The target is a peptidase M15A C-terminal domain-containing protein from a marine metagenome, possibly just one domain of it.

Target sequence: MGDLSKNFSRYEVQCSCGCGASWVSPKLLEKLQHVRDVVGKPMTITSGVRCEAFNSSIKGSLVSSHMPNEDGMGLAVDIACTTSKARYEMVDVAIKFFRRIGIAGEHSGNFIHLDVDPNKTQDVIWTY

Starting nanobody, numbered sequentially along the chain: EVQLVESGGGLVQAGGSLRLSCVASGITDSSWAMAWYRQPPGNERDWVATIFGGTTYYADSVKGRFTVSRDNAKNTLYLQMNSLEPEDTATYYCWDAWYVIWGQGTLVTVSS

In silico complex, binder last:
């Protein structure tokens, strides 16, 4: 239901495997909604919460920020981003609110990863 | 503890101006984004403006009428609202991106 924020609903952040895991950090959600407000264009979430089984099935990191933390909450989302211009526009805004940004190009899934994981290195952009 | 306290709201005639203030305690670094939101009576909270360093962003509905600014020495975020319209009637909230916290809001009422 559209009950998480103005432009984001629980079904958009739930685990892709269908297990029902759907809890993301309120901090993540508020920052994401703010980025959406500033960008002013629809943002498609391609990955939100990942349960351990699903994360393993897609060969995700054993310490993925998408997997629920101690409080049962996912700390990351992936946003579809399929052109160089869209990538630039997303990073231009997102870098002002997120300290951890992953960039996946054409051969890595065409997405931008954003997370609020406090237990990982801050002020980083990485590529896949 | 970081707190945000808004002030400057009130009753104003259409076409008038107001300046809102948001005093932030415990925030000393201007590298963090801050924003204004507003909640019209009976409606959801809507984004108004954002400032990050020297960069500003505005919702289409307020462009050219509202100006967001920041005084780092006073730890204060401002919203200068000109050419006010009845549709601008709302509770205005200050938001901080680093701590992800909200102020308590200040009511602006724009009468015809």

All structures here are computer models, and all effects on binding are predicted from them rather than measured.

The first mutant is Y99D, at a CDR3 tyrosine that has no consistent contact with the target. Predicted binding is essentially unchanged, so the starting design remains the parent, the best design so far. The aspartate only grazes target Lys27, probably too lightly for their opposite charges to matter, and binder Tyr57 gains a hydrogen bond to target Asp92.

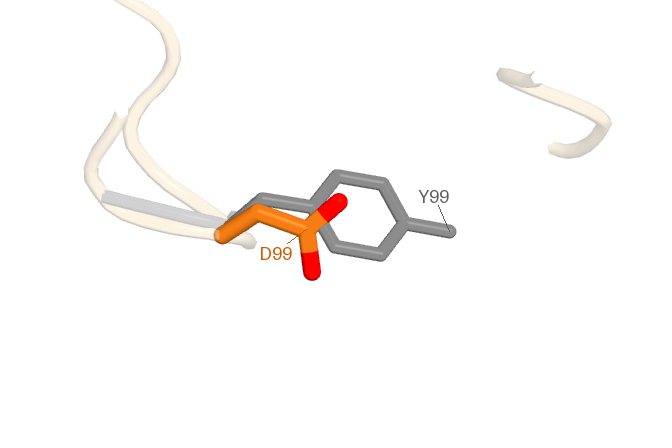
Y99D, with no target residue near enough to draw; close-ups show old side chains in gray, new ones in orange and target residues in blue. Dashes in these pictures mark polar contacts in a single prediction; the text follows the consensus of the predictions, so the two can differ.

Next comes G54T+W98F+Y99D. Gly54 in CDR2 and Tyr99 have no settled contacts, while Trp98 in CDR3 rests against target Arg99. This mutant is predicted to bind better and becomes the parent. Neither Thr54 nor Phe98 engages the target steadily, and Asp99 again just brushes target Lys27, so the contacts do not explain the gain. Since Y99D alone made no difference, the other substitutions or the combination are probably responsible.

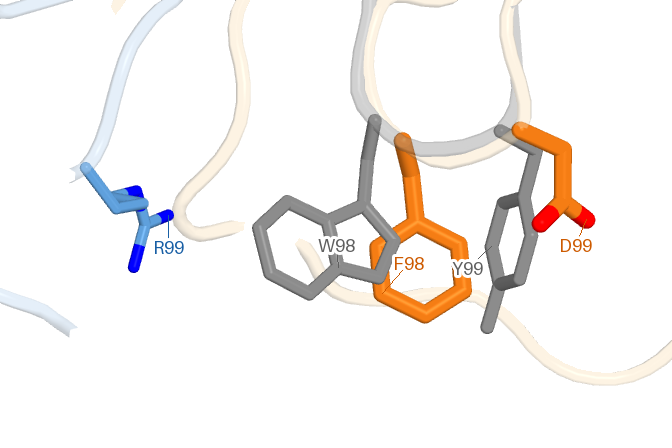
W98F and Y99D, shown with target Arg99.

Y57H changes a CDR2 tyrosine that lies against target Val38 and Lys96 and hydrogen-bonds to that lysine. The calculation disfavors it. Histidine keeps Val38 but loses Lys96, and amid other shifts binder Thr50 loses its hydrogen bond to target His34. The shorter side chain probably cannot span both partners as tyrosine does.

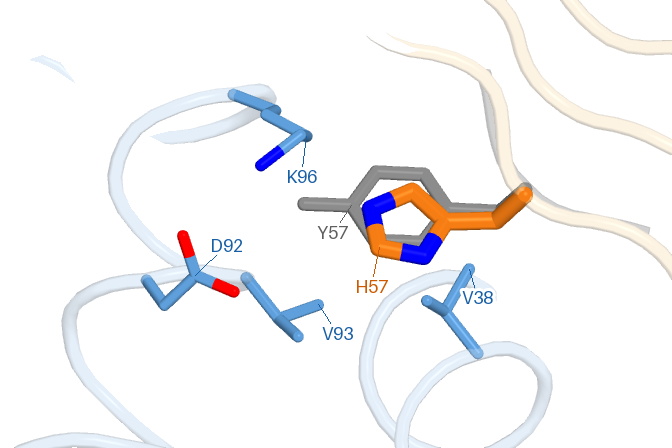
Y57H beside target Val38, Asp92, Val93 and Lys96.

In S31E+T50V+F52M, all three original residues touch the target. Ser31 in CDR1 hydrogen-bonds to target Arg99 through backbone and side chain. In CDR2, Thr50 hydrogen-bonds to target His34 and contacts Phe97, while Phe52 leans on target Lys96. The mutant is predicted to bind far worse, and it yields no reliable bound structure. Valine lacks threonine's hydroxyl and methionine lacks a flat ring, but neither loss can be singled out as the cause.

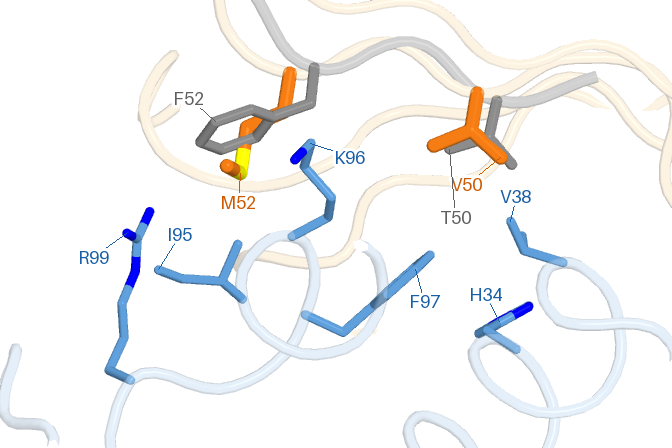
T50V and F52M among target His34, Val38, Ile95, Lys96, Phe97 and Arg99.

S31N+F52W+Y57F alters the serine bonded to target Arg99 and the two aromatic residues on target Lys96. Weaker binding is predicted. Asn31 retains only the backbone hydrogen bond, Trp52 still meets Lys96, and binder Trp32 loses target Phe97. Phe57 preserves tyrosine's packing but has no hydroxyl to bond with Lys96. That missing bond echoes Y57H and may contribute, although the other substitutions could too.

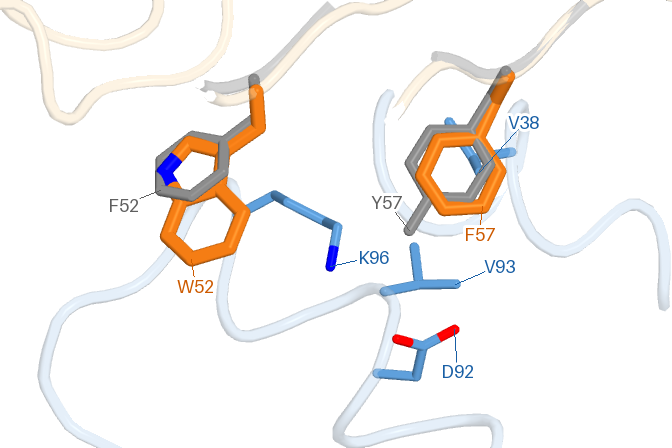
Y57F and F52W with target Val38, Asp92, Val93 and Lys96.

T50S removes a methyl group from the threonine that bonds to target His34 and touches Phe97. The calculation is indifferent, and the parent stays. Serine keeps the hydrogen bond while giving up the Phe97 contact, which suggests that the methyl group is dispensable in this parent.

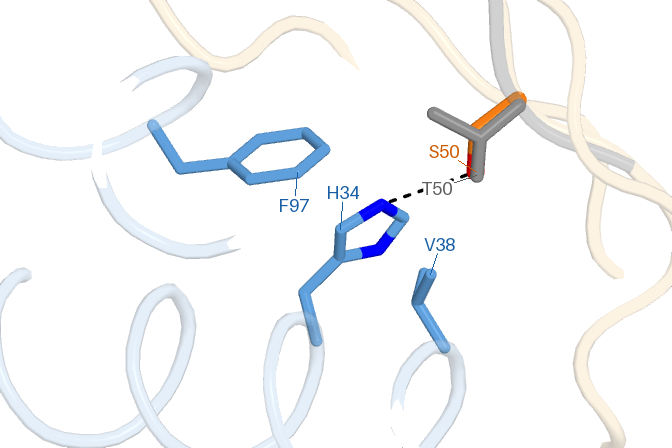
T50S near target His34, Val38 and Phe97.

T55E+W95L+V100P involves CDR2 and CDR3. Thr55 touches target Lys96; Trp95 hydrogen-bonds to target Glu30 and lies against His34 and Phe97; Val100 nestles among target Lys27, Glu30 and Lys31. The combination is computed to be strongly unfavorable. With no trustworthy pose, we can only reason from chemistry: leucine offers neither tryptophan's broad ring nor its hydrogen-bond donor, and proline may distort CDR3.

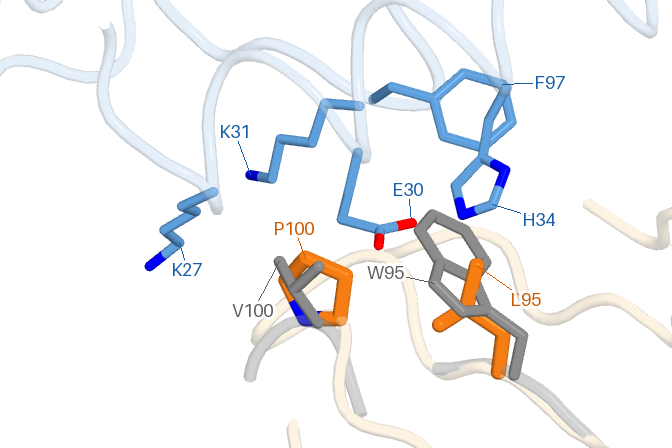
V100P and W95L with target Lys27, Glu30, Lys31, His34 and Phe97.

A97S adds a hydroxyl to a CDR3 alanine that lightly touches target Lys31 and Phe97. It is predicted to bind about as well as the parent and is not carried forward. The serine sits against Phe97 but forms no hydrogen bond to the target, so either small side chain seems acceptable.

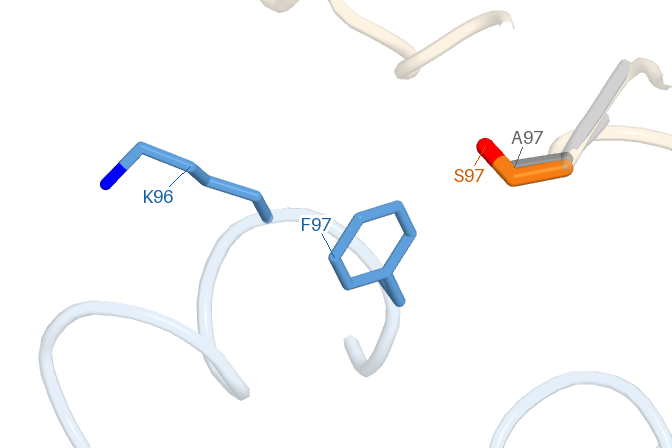
A97S next to target Lys96 and Phe97.

Now consider A33P, at a CDR1 alanine in contact with target Phe97. This mutant is predicted to bind more tightly, and it becomes the new parent. Proline reaches target Lys96 as well as Phe97, although binder Ser31 loses its side-chain bond to target Arg99 and binder Thr50 slips off Phe97. The nonpolar ring likely fits well against the phenyl ring and the lysine's hydrocarbon stem, and it may also stiffen the loop.

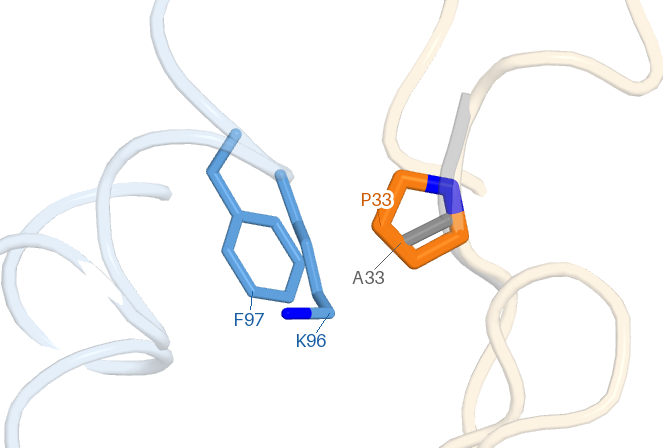
A33P with target Lys96 and Phe97.

W32S+F52H+V100D replaces the CDR1 tryptophan lying on target Phe97 and Arg99, the phenylalanine on target Lys96, and the valine on target Lys27, Glu30 and Lys31. The calculation strongly disfavors this mutant and cannot place it confidently on the target. Each substitution trades nonpolar surface for polarity, and Asp100 might also be repelled by Glu30, but their effects cannot be separated.

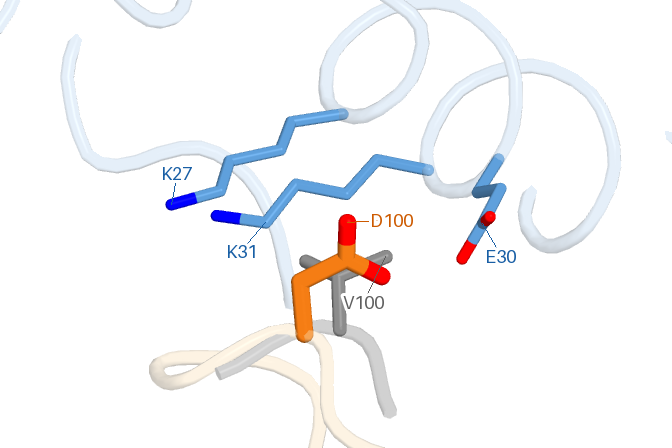
V100D with target Lys27, Glu30 and Lys31.

V100F enlarges that same valine, which contacts target Lys27, Glu30 and Lys31. Predicted binding is much weaker. Phenylalanine keeps Lys27 and Glu30, but loses Lys31 and reaches target Pro26 instead. The ring is probably too large for the spot that valine occupies against the helix.

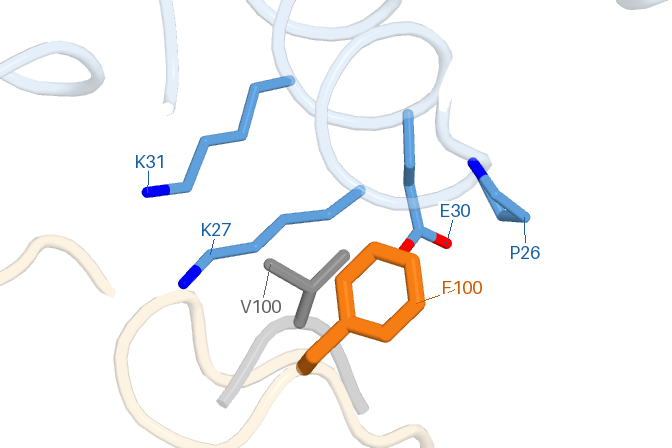
V100F beside target Pro26, Lys27, Glu30 and Lys31.

In W32Y+G53E+D99T, Trp32 starts out against target Phe97 and Arg99, Gly53 in CDR2 has no lasting contact, and Asp99 skims target Lys27. The mutant is predicted to bind worse. Tyr32 holds on to Arg99 but not Phe97, Glu53 finds no steady partner, and Thr99 remains marginal. The smaller ring at position 32 is a plausible cause, though it is not tested alone.

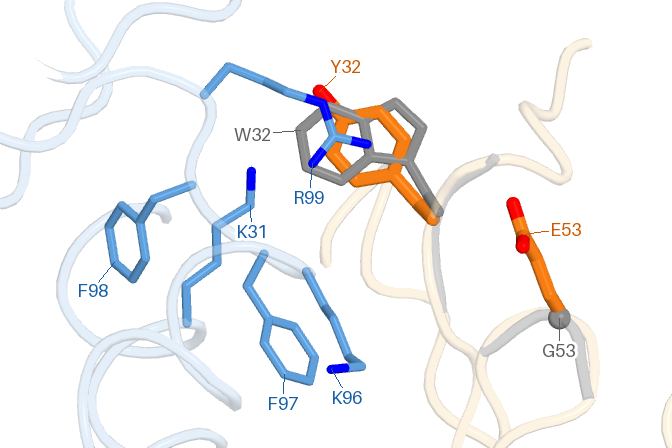
W32Y and G53E with target Lys31, Lys96, Phe97, Phe98 and Arg99.

V100A shrinks the valine set among target Lys27, Glu30 and Lys31. The substitution is computed to be unfavorable. Alanine reaches only Lys27, and a regained hydrogen bond from binder Ser31 to target Arg99 does not compensate. Taken with V100F, this suggests a site that selects by size: valine covers the hydrocarbon stems of these charged residues, alanine falls short, and phenylalanine overshoots.

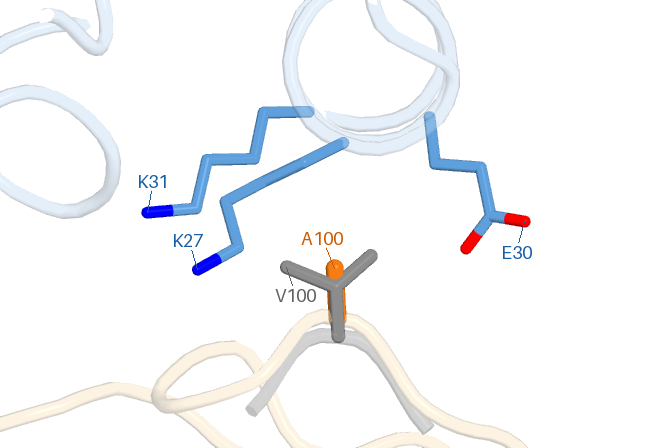
V100A with target Lys27, Glu30 and Lys31.

S31T+T50S+W95P changes the serine whose backbone bonds to target Arg99, the threonine on target His34, and the tryptophan spanning target Glu30, His34 and Phe97. It is predicted to bind far more weakly, and no dependable complex emerges. T50S was tolerated in an earlier parent, so suspicion falls on the other two, especially the exchange of a large interface ring for proline.

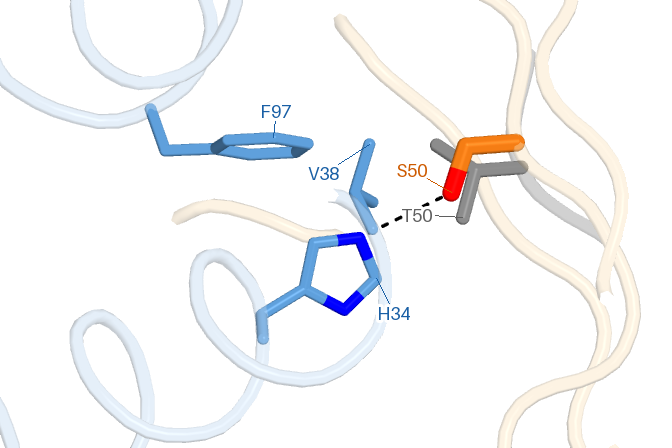
T50S with target His34, Val38 and Phe97.

Y57R+W95V+D99G removes the tyrosine on target Val38 and Lys96, the tryptophan on target Glu30, His34 and Phe97, and the aspartate at the fringe of target Lys27. The calculation disfavors it heavily, leaving the binding pose uncertain. Arginine would bring positive charge near Lys96, and valine would leave much of tryptophan's space empty; either could be costly.

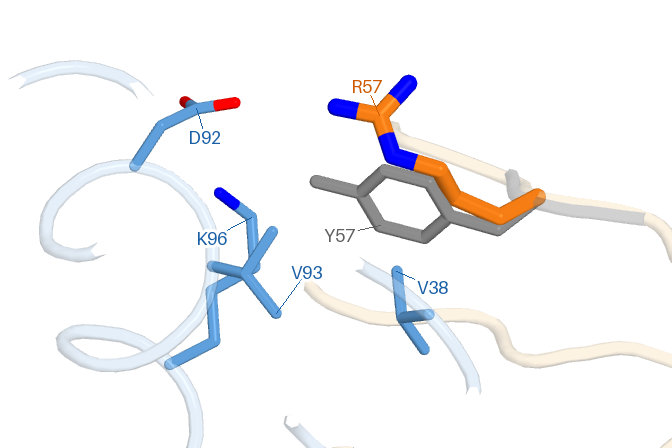
Y57R overlaid on the parent's pose, with target Val38, Asp92, Val93 and Lys96.

S30D+T54G+D99T acts at the periphery: Ser30 in CDR1 and Thr54 have no stable target contacts, and Asp99 only brushes target Lys27. The mutant is predicted to bind worse. None of the new residues contacts the target consistently, yet binder Thr50 loses target His34, which binder Trp95 and Trp102 engage in new ways, and Val100 loses target Lys31. An indirect effect on loop shape is possible, but the contacts do not identify its source.

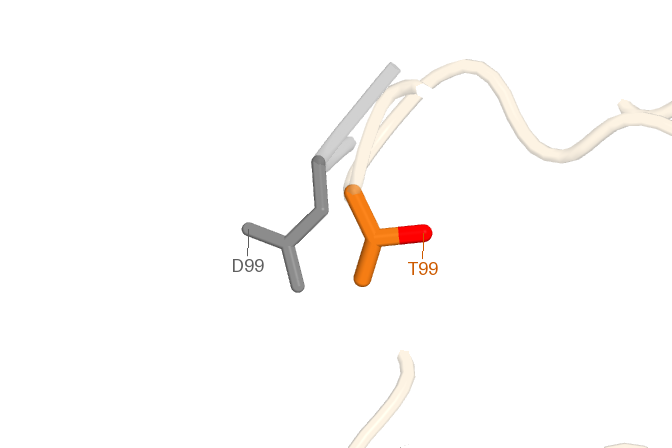
D99T, with no target residue close enough to appear.

P33T+F52T+V100A replaces the proline on target Lys96 and Phe97, the phenylalanine on Lys96, and the valine on target Lys27, Glu30 and Lys31. Much weaker binding is predicted. Thr33 touches Phe97 and bonds to the backbone of Lys96, Thr52 still meets Lys96, and Ala100 keeps only Lys27. Binder Ser31 and Thr50 lose their hydrogen bonds, while other contacts form around target Lys31 and His34. V100A is unfavorable alone, and losing two rings near Lys96 probably adds to the penalty.

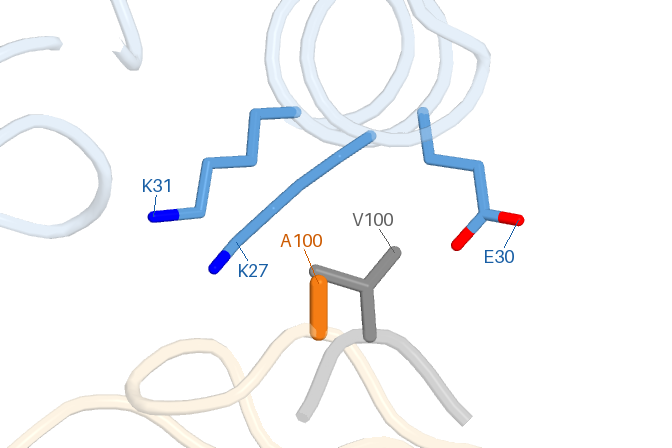
V100A alongside target Lys27, Glu30 and Lys31.

In S31T+A35N+F52L, the original Ser31 bonds through its backbone to target Arg99, Ala35 in CDR1 lies at the edge of contact with target His34, and Phe52 rests on target Lys96. This combination is computed to be very unfavorable, with no credible pose to inspect. Asparagine might crowd His34, and leucine might cover Lys96 less well than an aromatic ring, but neither idea is tested separately.

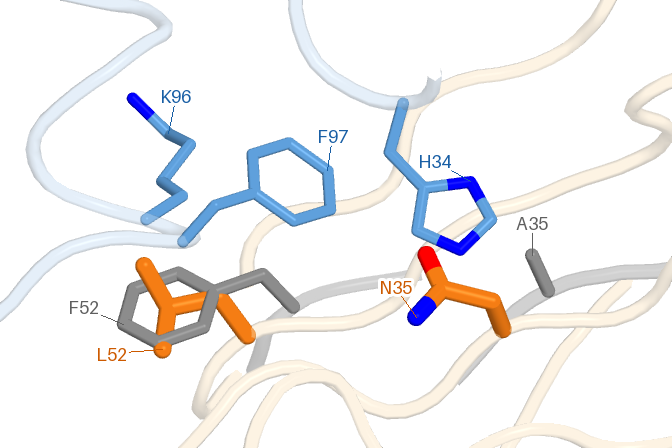
F52L and A35N with target His34, Lys96 and Phe97.

The best design overall carries A33P+G54T+W98F+Y99D. It is predicted to bind far better than the starting nanobody, and its interface is modelled with confidence.

Final sequence: EVQLVESGGGLVQAGGSLRLSCVASGITDSSWPMAWYRQPPGNERDWVATIFGTTTYYADSVKGRFTVSRDNAKNTLYLQMNSLEPEDTATYYCWDAFDVIWGQGTLVTVSS

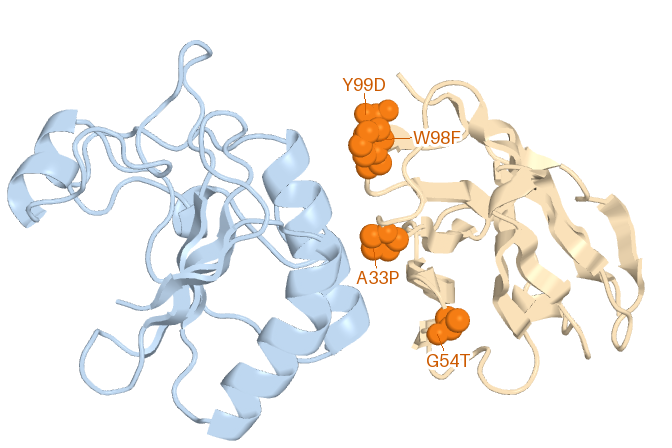
The final complex, with the target in pale blue, the binder in pale orange and side chains that differ from the start as orange spheres.

The predictions favor a binder that covers two neighboring helical patches of this target. On the patch formed by target Lys27, Glu30, Lys31 and His34, they favor a medium-sized nonpolar side chain at binder position 100, with valine preferred to both alanine and phenylalanine. Binder Trp95 supplies a broad ring and a hydrogen bond to Glu30, and either threonine or serine at position 50 can bond to His34. Framework residues complete the surface, although none was varied: Tyr37 bonds to target His34 and Asp37, Trp102 bonds to Glu30, Trp47 lies on Asp37 and Val38, and Asp46 forms a salt bridge with Lys6.

Around target Lys96, Phe97 and the adjoining Arg99, the predictions favor rings: proline at binder position 33, tyrosine at 57 for both packing and hydrogen bonding, and probably tryptophan at 32 and phenylalanine at 52. A small residue suffices at binder position 97. Every mutant replacing Trp32, Phe52 or Trp95 is disfavored, though always in company with other substitutions. The calculations thus argue against stripping away these rings, resizing Val100, or assuming that loop residues without direct contacts can be changed freely.